Interviewer: The target is the epsilon subunit of F0F1 ATP synthase from an alphaproteobacterium.

Target sequence: MTKLQFELVSPEGSVLSAQVDSVRVPSSEGEFGALARHSPLMAIIATARDADSPVILEVSNDGTISQYQIEGGFVDVTPLSVSVLATQITKL

Starting 84-residue minibinder: NRKELKKRLKLFEKFLKGEMKKLKKIQKGELDAEEYMKESEKTKKELEEMMKTASPEEYTILFLIREAIIIGQERVLELMKENQ

Predicted starting complex, target first:
Amino acid sequence: MTKLQFELVSPEGSVLSAQVDSVRVPSSEGEFGALARHSPLMAIIATARDADSPVILEVSNDGTISQYQIEGGFVDVTPLSVSVLATQITKL
Amino acid sequence: NRKELKKRLKLFEKFLKGEMKKLKKIQKGELDAEEYMKESEKTKKELEEMMKTASPEEYTILFLIREAIIIGQERVLELMKENQ
């Protein structure tokens, strides 16, 4: 299984930099999954409507799902990498 | 503060959509890649100066814009190599 490089970054620094299997991204145009060899794209991260409707990023690696609550930002996808840059990131 | 953040994020969204449009034009040969690199570097430097005195709210949005410019520049450099 081909891994992709995942970068999760806030203004305070890098939160995660790792090789992972996939990332599920909550974009403003809909949720999508990024795997290795995904075509290049840039997308706006969905914005939470309120505190009761958080925006969740999911990272899958070796059968384990990790979840992060994120606020405002964007994602950059290439065939080998996914970079999520957000104003605030909290691991759940 | 959430209302203000949403306002600032809409401005960033407009900026990003403009940048994506420019990248598509460069790929089609409809916009000069070297001119894009020159203008984006100037904008990046201006943003870096603003970030030195920015409030926390301003800094967060300027950070996103700067990172988007860097990523866009990387994409253009790759396109310039492919169009040799």
């Amino acid at each position: 299984m081909t891994k992709l490089q995942f970068e999760l970054v806030s203004p305070e620094g890098s939160v995660l930099s790792a090789q992972v299997d996939s990332v599920r991204v909550p974009s403003s145009e809909g949720e999508f999954g990024a795997l290795a060899r995904h075509s290049p794209l840039m997308a706006i991260i969905a914005t939470a409507r309120d505190a009761d409707s958080p925006v969740i990023l999911e990272v899958s690696n070796d059968g384990t799902i990790s979840q992060y609550q994120i606020e405002g930002g964007f994602v950059d996808v290439t065939p080998l990498s996914v970079s999520v840059l957000a104003t605030q990131i909290t691991k759940l | 503060n959430r209302k203000e953040l949403k306002k600032r994020l809409k401005l960033f969204e407009k900026f990003l959509k403009g940048e994506m449009k420019k990248l598509k034009k460069i790929q089609k040969g409809e916009l000069d890649a070297e001119e894009y690199m020159k203008e984006s570097e100037k904008t990046k430097k201006e943003l870096e100066e603003m970030m030195k005195t920015a409030s926390p709210e301003e800094y967060t949005i300027l950070f996103l814009i700067r990172e988007a410019i860097i990523i866009g520049q990387e994409r253009v450099l790759e396109l310039m190599k492919e169009n040799q």

How does the binder sit?

Designer: Its first and third helices lie across the target's strands and nearby loops. From the first, Phe12, Leu16 and Met20 cover the target's Phe74, Ile44 and Met42. From the third, Phe63, Leu64 and Ile71 cover a stretch including the target's Pro11, Leu85 and Phe74, while Arg75 forms a salt bridge with the target's Asp76. All structures and outcomes here are computed predictions, untested by experiment.

Interviewer: Evaluate lysine in place of Glu67, in the third helix.

Designer: It probably matches the starting design, which remains our template, the best so far. Both side chains rest on the target's Leu85, suggesting that charge matters little to this contact.

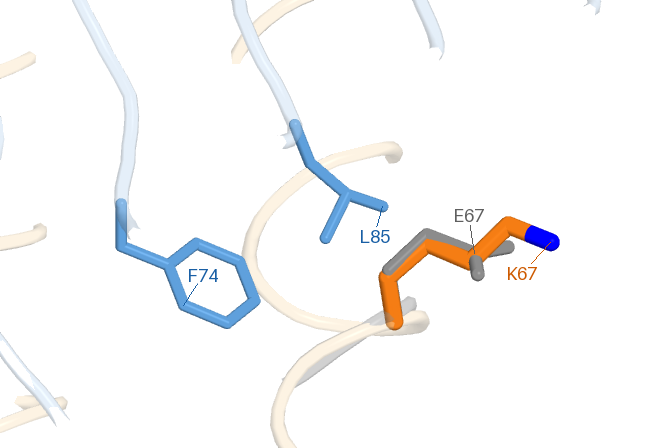
Lysine in place of Glu67 near the target's Phe74 and Leu85, with the old side chain gray, the new one orange and target residues blue. Only one of the repeated predictions is pictured each time, with dashes for its possible hydrogen bonds; the discussion ignores those that don't recur across predictions.

Interviewer: What would you expect from serine in place of Glu67, with phenylalanine in place of Ala68?

Designer: Expect stronger predicted binding; this mutant becomes the template. Position 67 trades the target's Leu85 for Phe74. Ala68 touched the target's Phe74, and the ring reaches Met42 as well, while the binder's Phe12 and Leu64 shift off Phe74. Fuller coverage of this hydrophobic patch may explain the gain, though neither mutation can be credited alone.

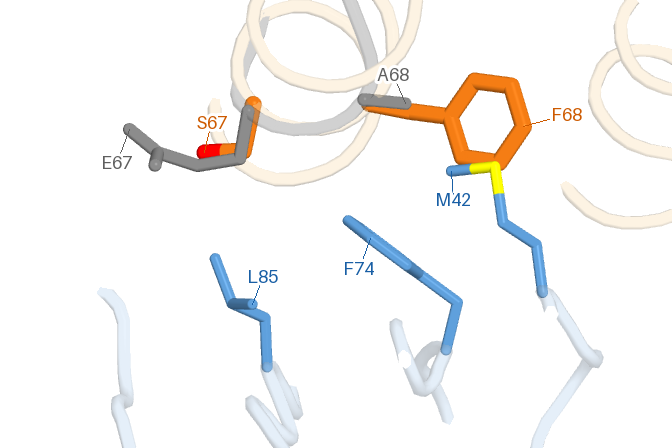
Serine in place of Glu67 and phenylalanine in place of Ala68, with the target's Met42, Phe74 and Leu85.

Interviewer: Does asparagine in place of Arg75 tend to improve or spoil binding?

Designer: It is predicted to spoil it badly, leaving no reliable docked arrangement. Arginine lies against the target's Met42, pairs with Asp76 and hydrogen-bonds to the backbone of Val77. Asparagine is presumably too short, and lacks the charge.

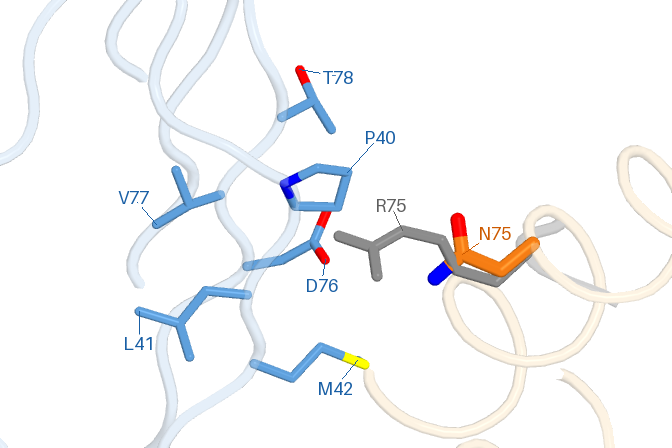
Asparagine in place of Arg75, overlaid on the earlier pose, near the target's Met42, Asp76 and Val77.

Interviewer: How do histidine in place of Leu5 and tyrosine in place of Phe68 compare with the template?

Designer: The pair probably underperforms it. Position 5, in the first helix, only grazes the target either way, and tyrosine keeps the contacts with the target's Met42 and Phe74. Its hydroxyl may suit that greasy patch poorly, but the contacts don't settle the cause.

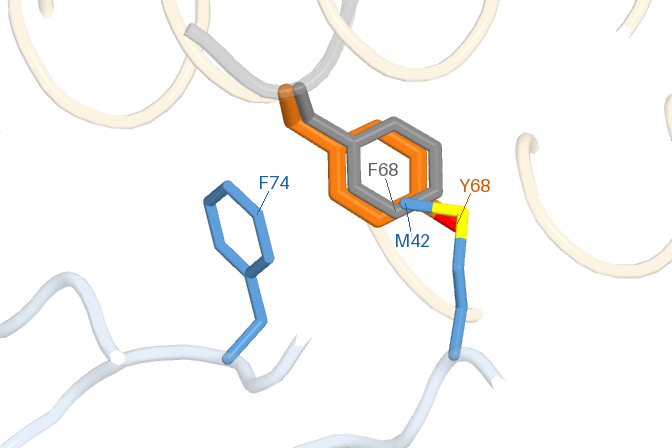
Tyrosine in place of Phe68, with the target's Met42 and Phe74.

Interviewer: What about phenylalanine in place of Leu64, with tyrosine in place of Ser67?

Designer: Expect much weaker binding; the prediction cannot place this mutant with confidence. Leu64 fits against the target's Gly73, Leu85, Ala86 and Thr87, and Ser67 against Phe74. Adding rings at both may overcrowd the interface.

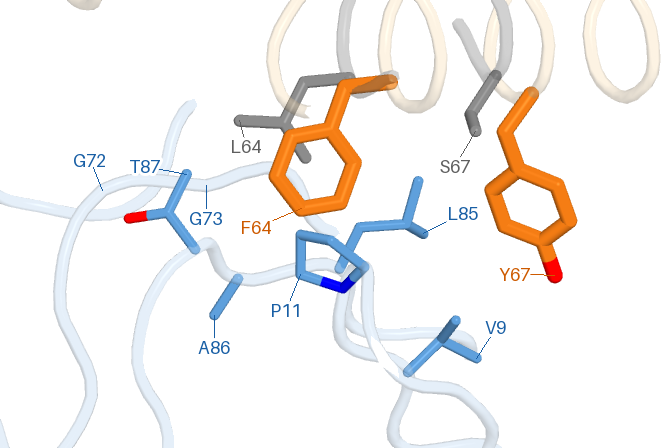
Phenylalanine in place of Leu64 and tyrosine in place of Ser67, near the target's Gly73, Leu85, Ala86 and Thr87.

Interviewer: Do glutamates in place of Leu9 and Lys17, in the first helix, help or hurt?

Designer: They are predicted to hurt. Leu9 rested on the target's Gly72, whereas glutamate brings a negative charge near the target's Glu71. Position 17 also loosens its contact with the target's Ile44. Repulsion and lost packing could both contribute.

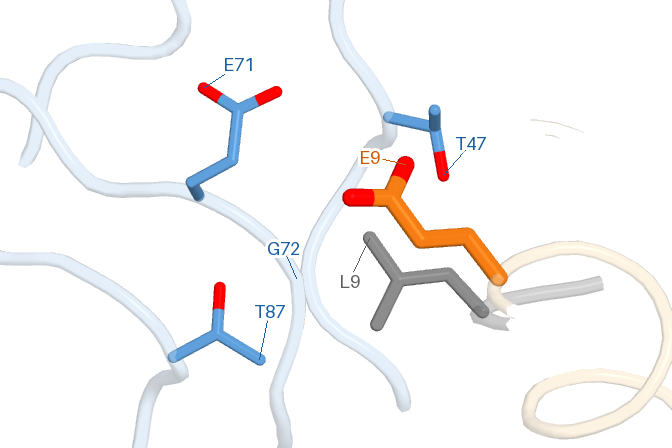
Glutamate in place of Leu9, near the target's Glu71 and Gly72.

Interviewer: Evaluate tyrosine in place of Ile71, with leucine in place of Arg75.

Designer: This probably falls far below the template, and no convincing complex emerges. Ile71 sat against the target's Met42, Phe74 and Asp76, where tyrosine may be too bulky. Leucine can supply neither arginine's salt bridge nor its side-chain hydrogen bond, which might be damaging enough alone.

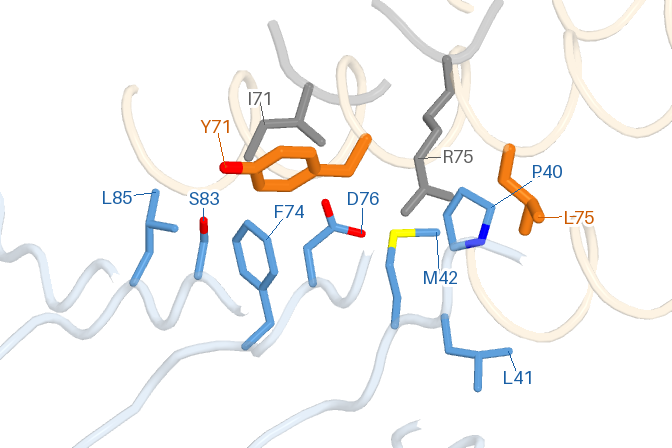
Tyrosine in place of Ile71 and leucine in place of Arg75, near the target's Met42, Phe74 and Asp76.

Interviewer: What would you expect from isoleucine in place of Arg2?

Designer: Weaker predicted binding. Near the start of the first helix, arginine forms a salt bridge with the target's Glu71, while isoleucine makes no lasting contact. This acidic edge seems to favor a positive partner.

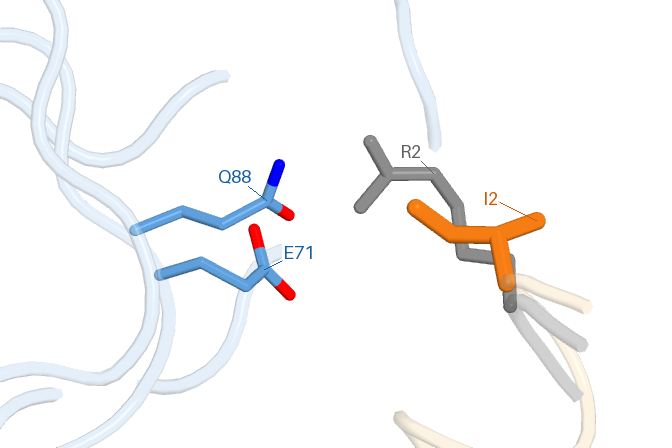
Isoleucine in place of Arg2, with the target's Glu71 and Gln88.

Interviewer: Do leucine in place of Phe63 and arginine in place of Leu64 improve or spoil things?

Designer: They are predicted to spoil binding severely, leaving its geometry uncertain. Phe63 covered the target's Ser10, Pro11 and Leu85, and leucine offers less surface. Arginine would push a charge into the snug site that Leu64 occupied. Either could be responsible.

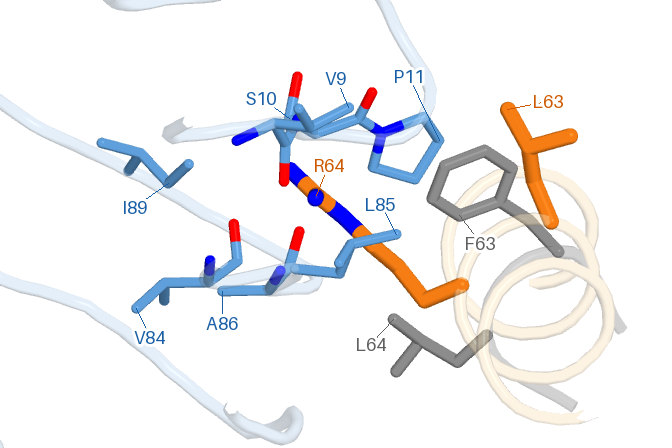
Leucine in place of Phe63 and arginine in place of Leu64, overlaid on the earlier pose, near the target's Ser10, Pro11, Leu85 and Ala86.

Interviewer: How does phenylalanine in place of Leu16 compare?

Designer: It probably outperforms the template, and takes over that role. Leucine touched the target's Ile44 and Phe74; the ring keeps both and adds Met42 and Ala43. The binder's Phe12 also settles onto that Ile44 and Phe74, although Lys17 and Met20 let go of Ile44. The larger side chain appears to fill spare room over the hydrophobic strands.

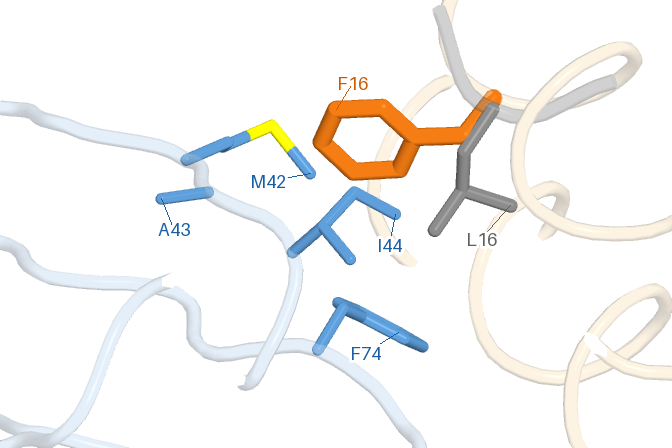
Phenylalanine in place of Leu16, with the target's Met42, Ala43, Ile44 and Phe74.

Interviewer: And serine in place of Asn1, with alanine in place of Thr60?

Designer: Expect stronger predicted binding, so both join the template. Position 1 stays clear of the target, and position 60 meets the target's Thr87 either way. The binder's Leu64 picks up a contact with the target's Ala86. Alanine may favor the helix or allow a closer fit, but its share of the gain is unknown.

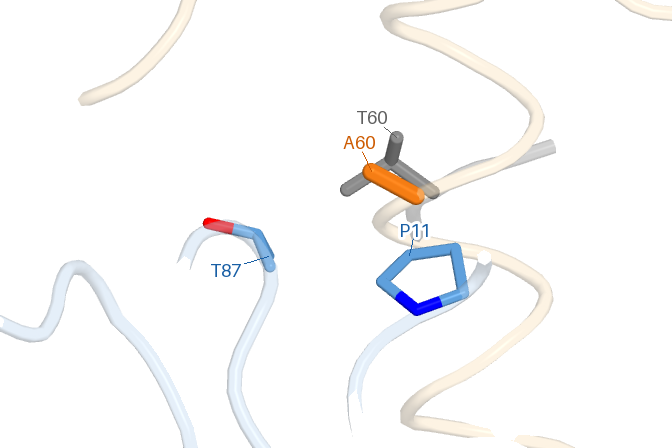
Alanine in place of Thr60, with the target's Pro11 and Thr87.

Interviewer: Does arginine in place of Leu77 help or hurt?

Designer: It seems to do neither in the prediction, so the template stands. At this spot on the third helix, neither side chain engages the target.

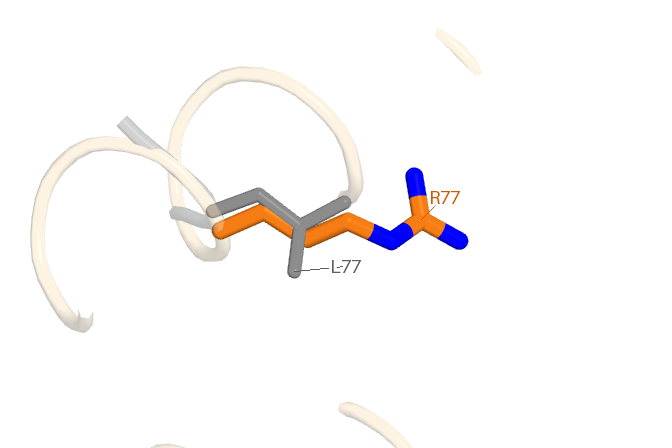
Arginine in place of Leu77, with no target residue close enough to draw.

Interviewer: Evaluate tyrosine in place of Arg8, with glutamate in place of Lys24.

Designer: This mutant probably matches the template and isn't carried forward. Both first-helix positions lack steady contact with the target before and after, which would explain the indifference.

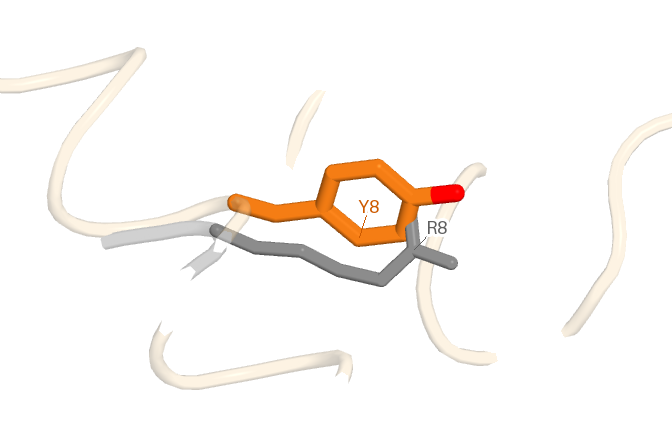
Tyrosine in place of Arg8, with no target residue near enough to show.

Interviewer: What would you expect from proline in place of Leu5, with valine in place of Leu9?

Designer: Much weaker predicted binding. Position 5 loses its light touch on the target's Glu71 and Thr87, and position 9 comes away from Gly72. The binder's Lys6 also loses a hydrogen bond to the backbone of the target's Arg49. Proline disrupts helices and valine is shorter than leucine, so together they may unseat this end.

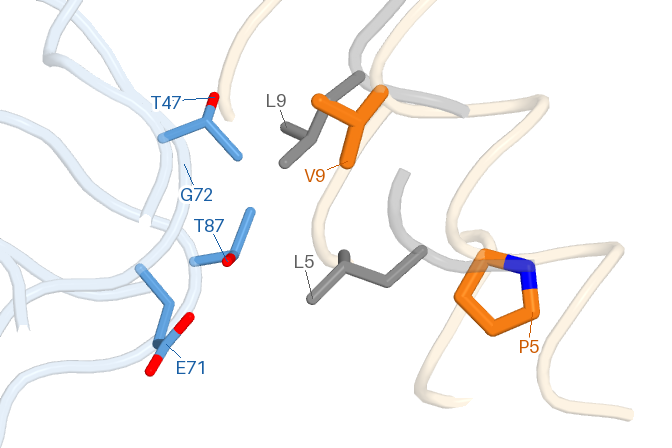
Proline in place of Leu5 and valine in place of Leu9, near the target's Glu71, Gly72 and Thr87.

Interviewer: Do tryptophan in place of Arg2 and lysine in place of Arg75 improve or spoil binding?

Designer: They are predicted to spoil it. In this template Arg2 only brushes the target, and tryptophan lies more fully against the target's Ala48, Asp50 and Glu71. Lysine keeps the contact with the target's Met42 and the salt bridge to Asp76, but loses the hydrogen bond to Val77's backbone. That loss may matter, as may removing a positive charge near the acidic edge.

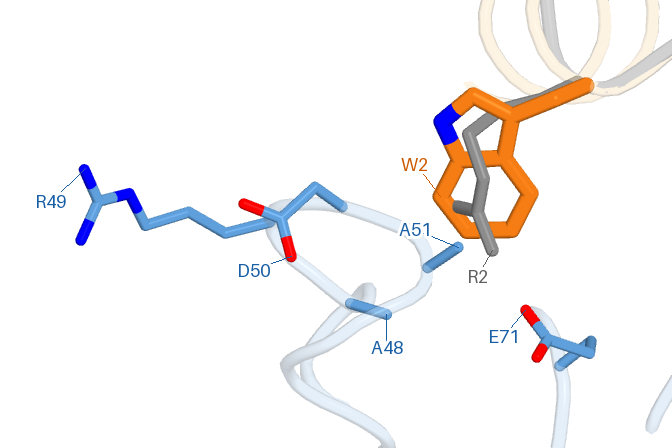
Tryptophan in place of Arg2, near the target's Ala48, Asp50 and Glu71.

Interviewer: How do valine in place of Phe63 and asparagine in place of Ile71 compare?

Designer: They probably underperform the template by a wide margin, with no dependable placement on the target. Phe63 spanned the target's Val9, Ser10, Pro11 and Leu85, and Ile71 leaned on Phe74 and Asp76. Shrinking one and making the other polar likely strips away hydrophobic support along the third helix.

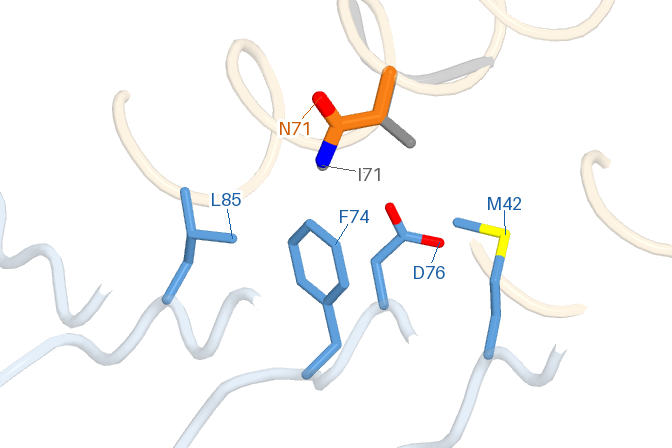
Asparagine in place of Ile71, overlaid on the earlier pose, near the target's Met42, Phe74 and Asp76.

Interviewer: Which design comes out best overall?

Designer: The one carrying Ser1, Phe16, Ala60, Ser67 and Phe68. It is predicted to bind far better than the start, with a confidently modelled interface.

Final sequence: SRKELKKRLKLFEKFFKGEMKKLKKIQKGELDAEEYMKESEKTKKELEEMMKTASPEEYAILFLIRSFIIIGQERVLELMKENQ

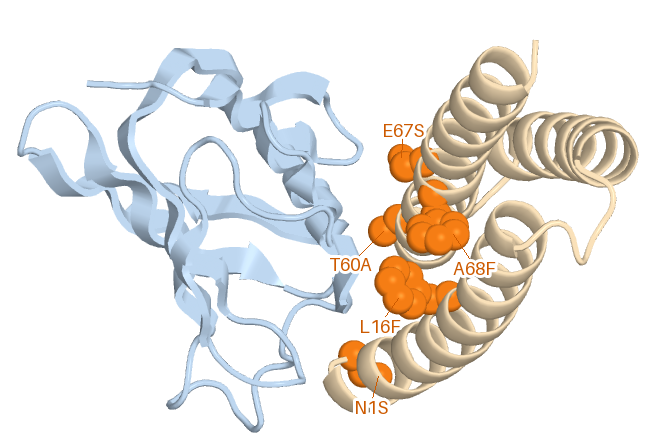
The final complex, with the target pale blue, the binder pale orange and side chains that differ from the start as orange spheres.

Interviewer: What does this target want from a binder?

Designer: The predictions favor hydrophobic coverage of the target's Met42, Ile44 and Phe74, here supplied by the binder's Phe12, Phe16 and Phe68. They favor keeping an aromatic ring at 63 over the target's Pro11 and Leu85, and medium-sized aliphatic side chains at 9, 64 and 71. Small residues suit 60 and 67, though those arrived in paired mutations. At 75 they favor arginine, which reaches both the target's Asp76 and the backbone of Val77, and at 2 a positive charge near the target's Glu71.

They disfavor shortening or neutralizing Arg75. The paired mutants also caution against negative charge near the target's Glu71, bulk or charge at 64, smaller side chains at 63, and proline in the first helix.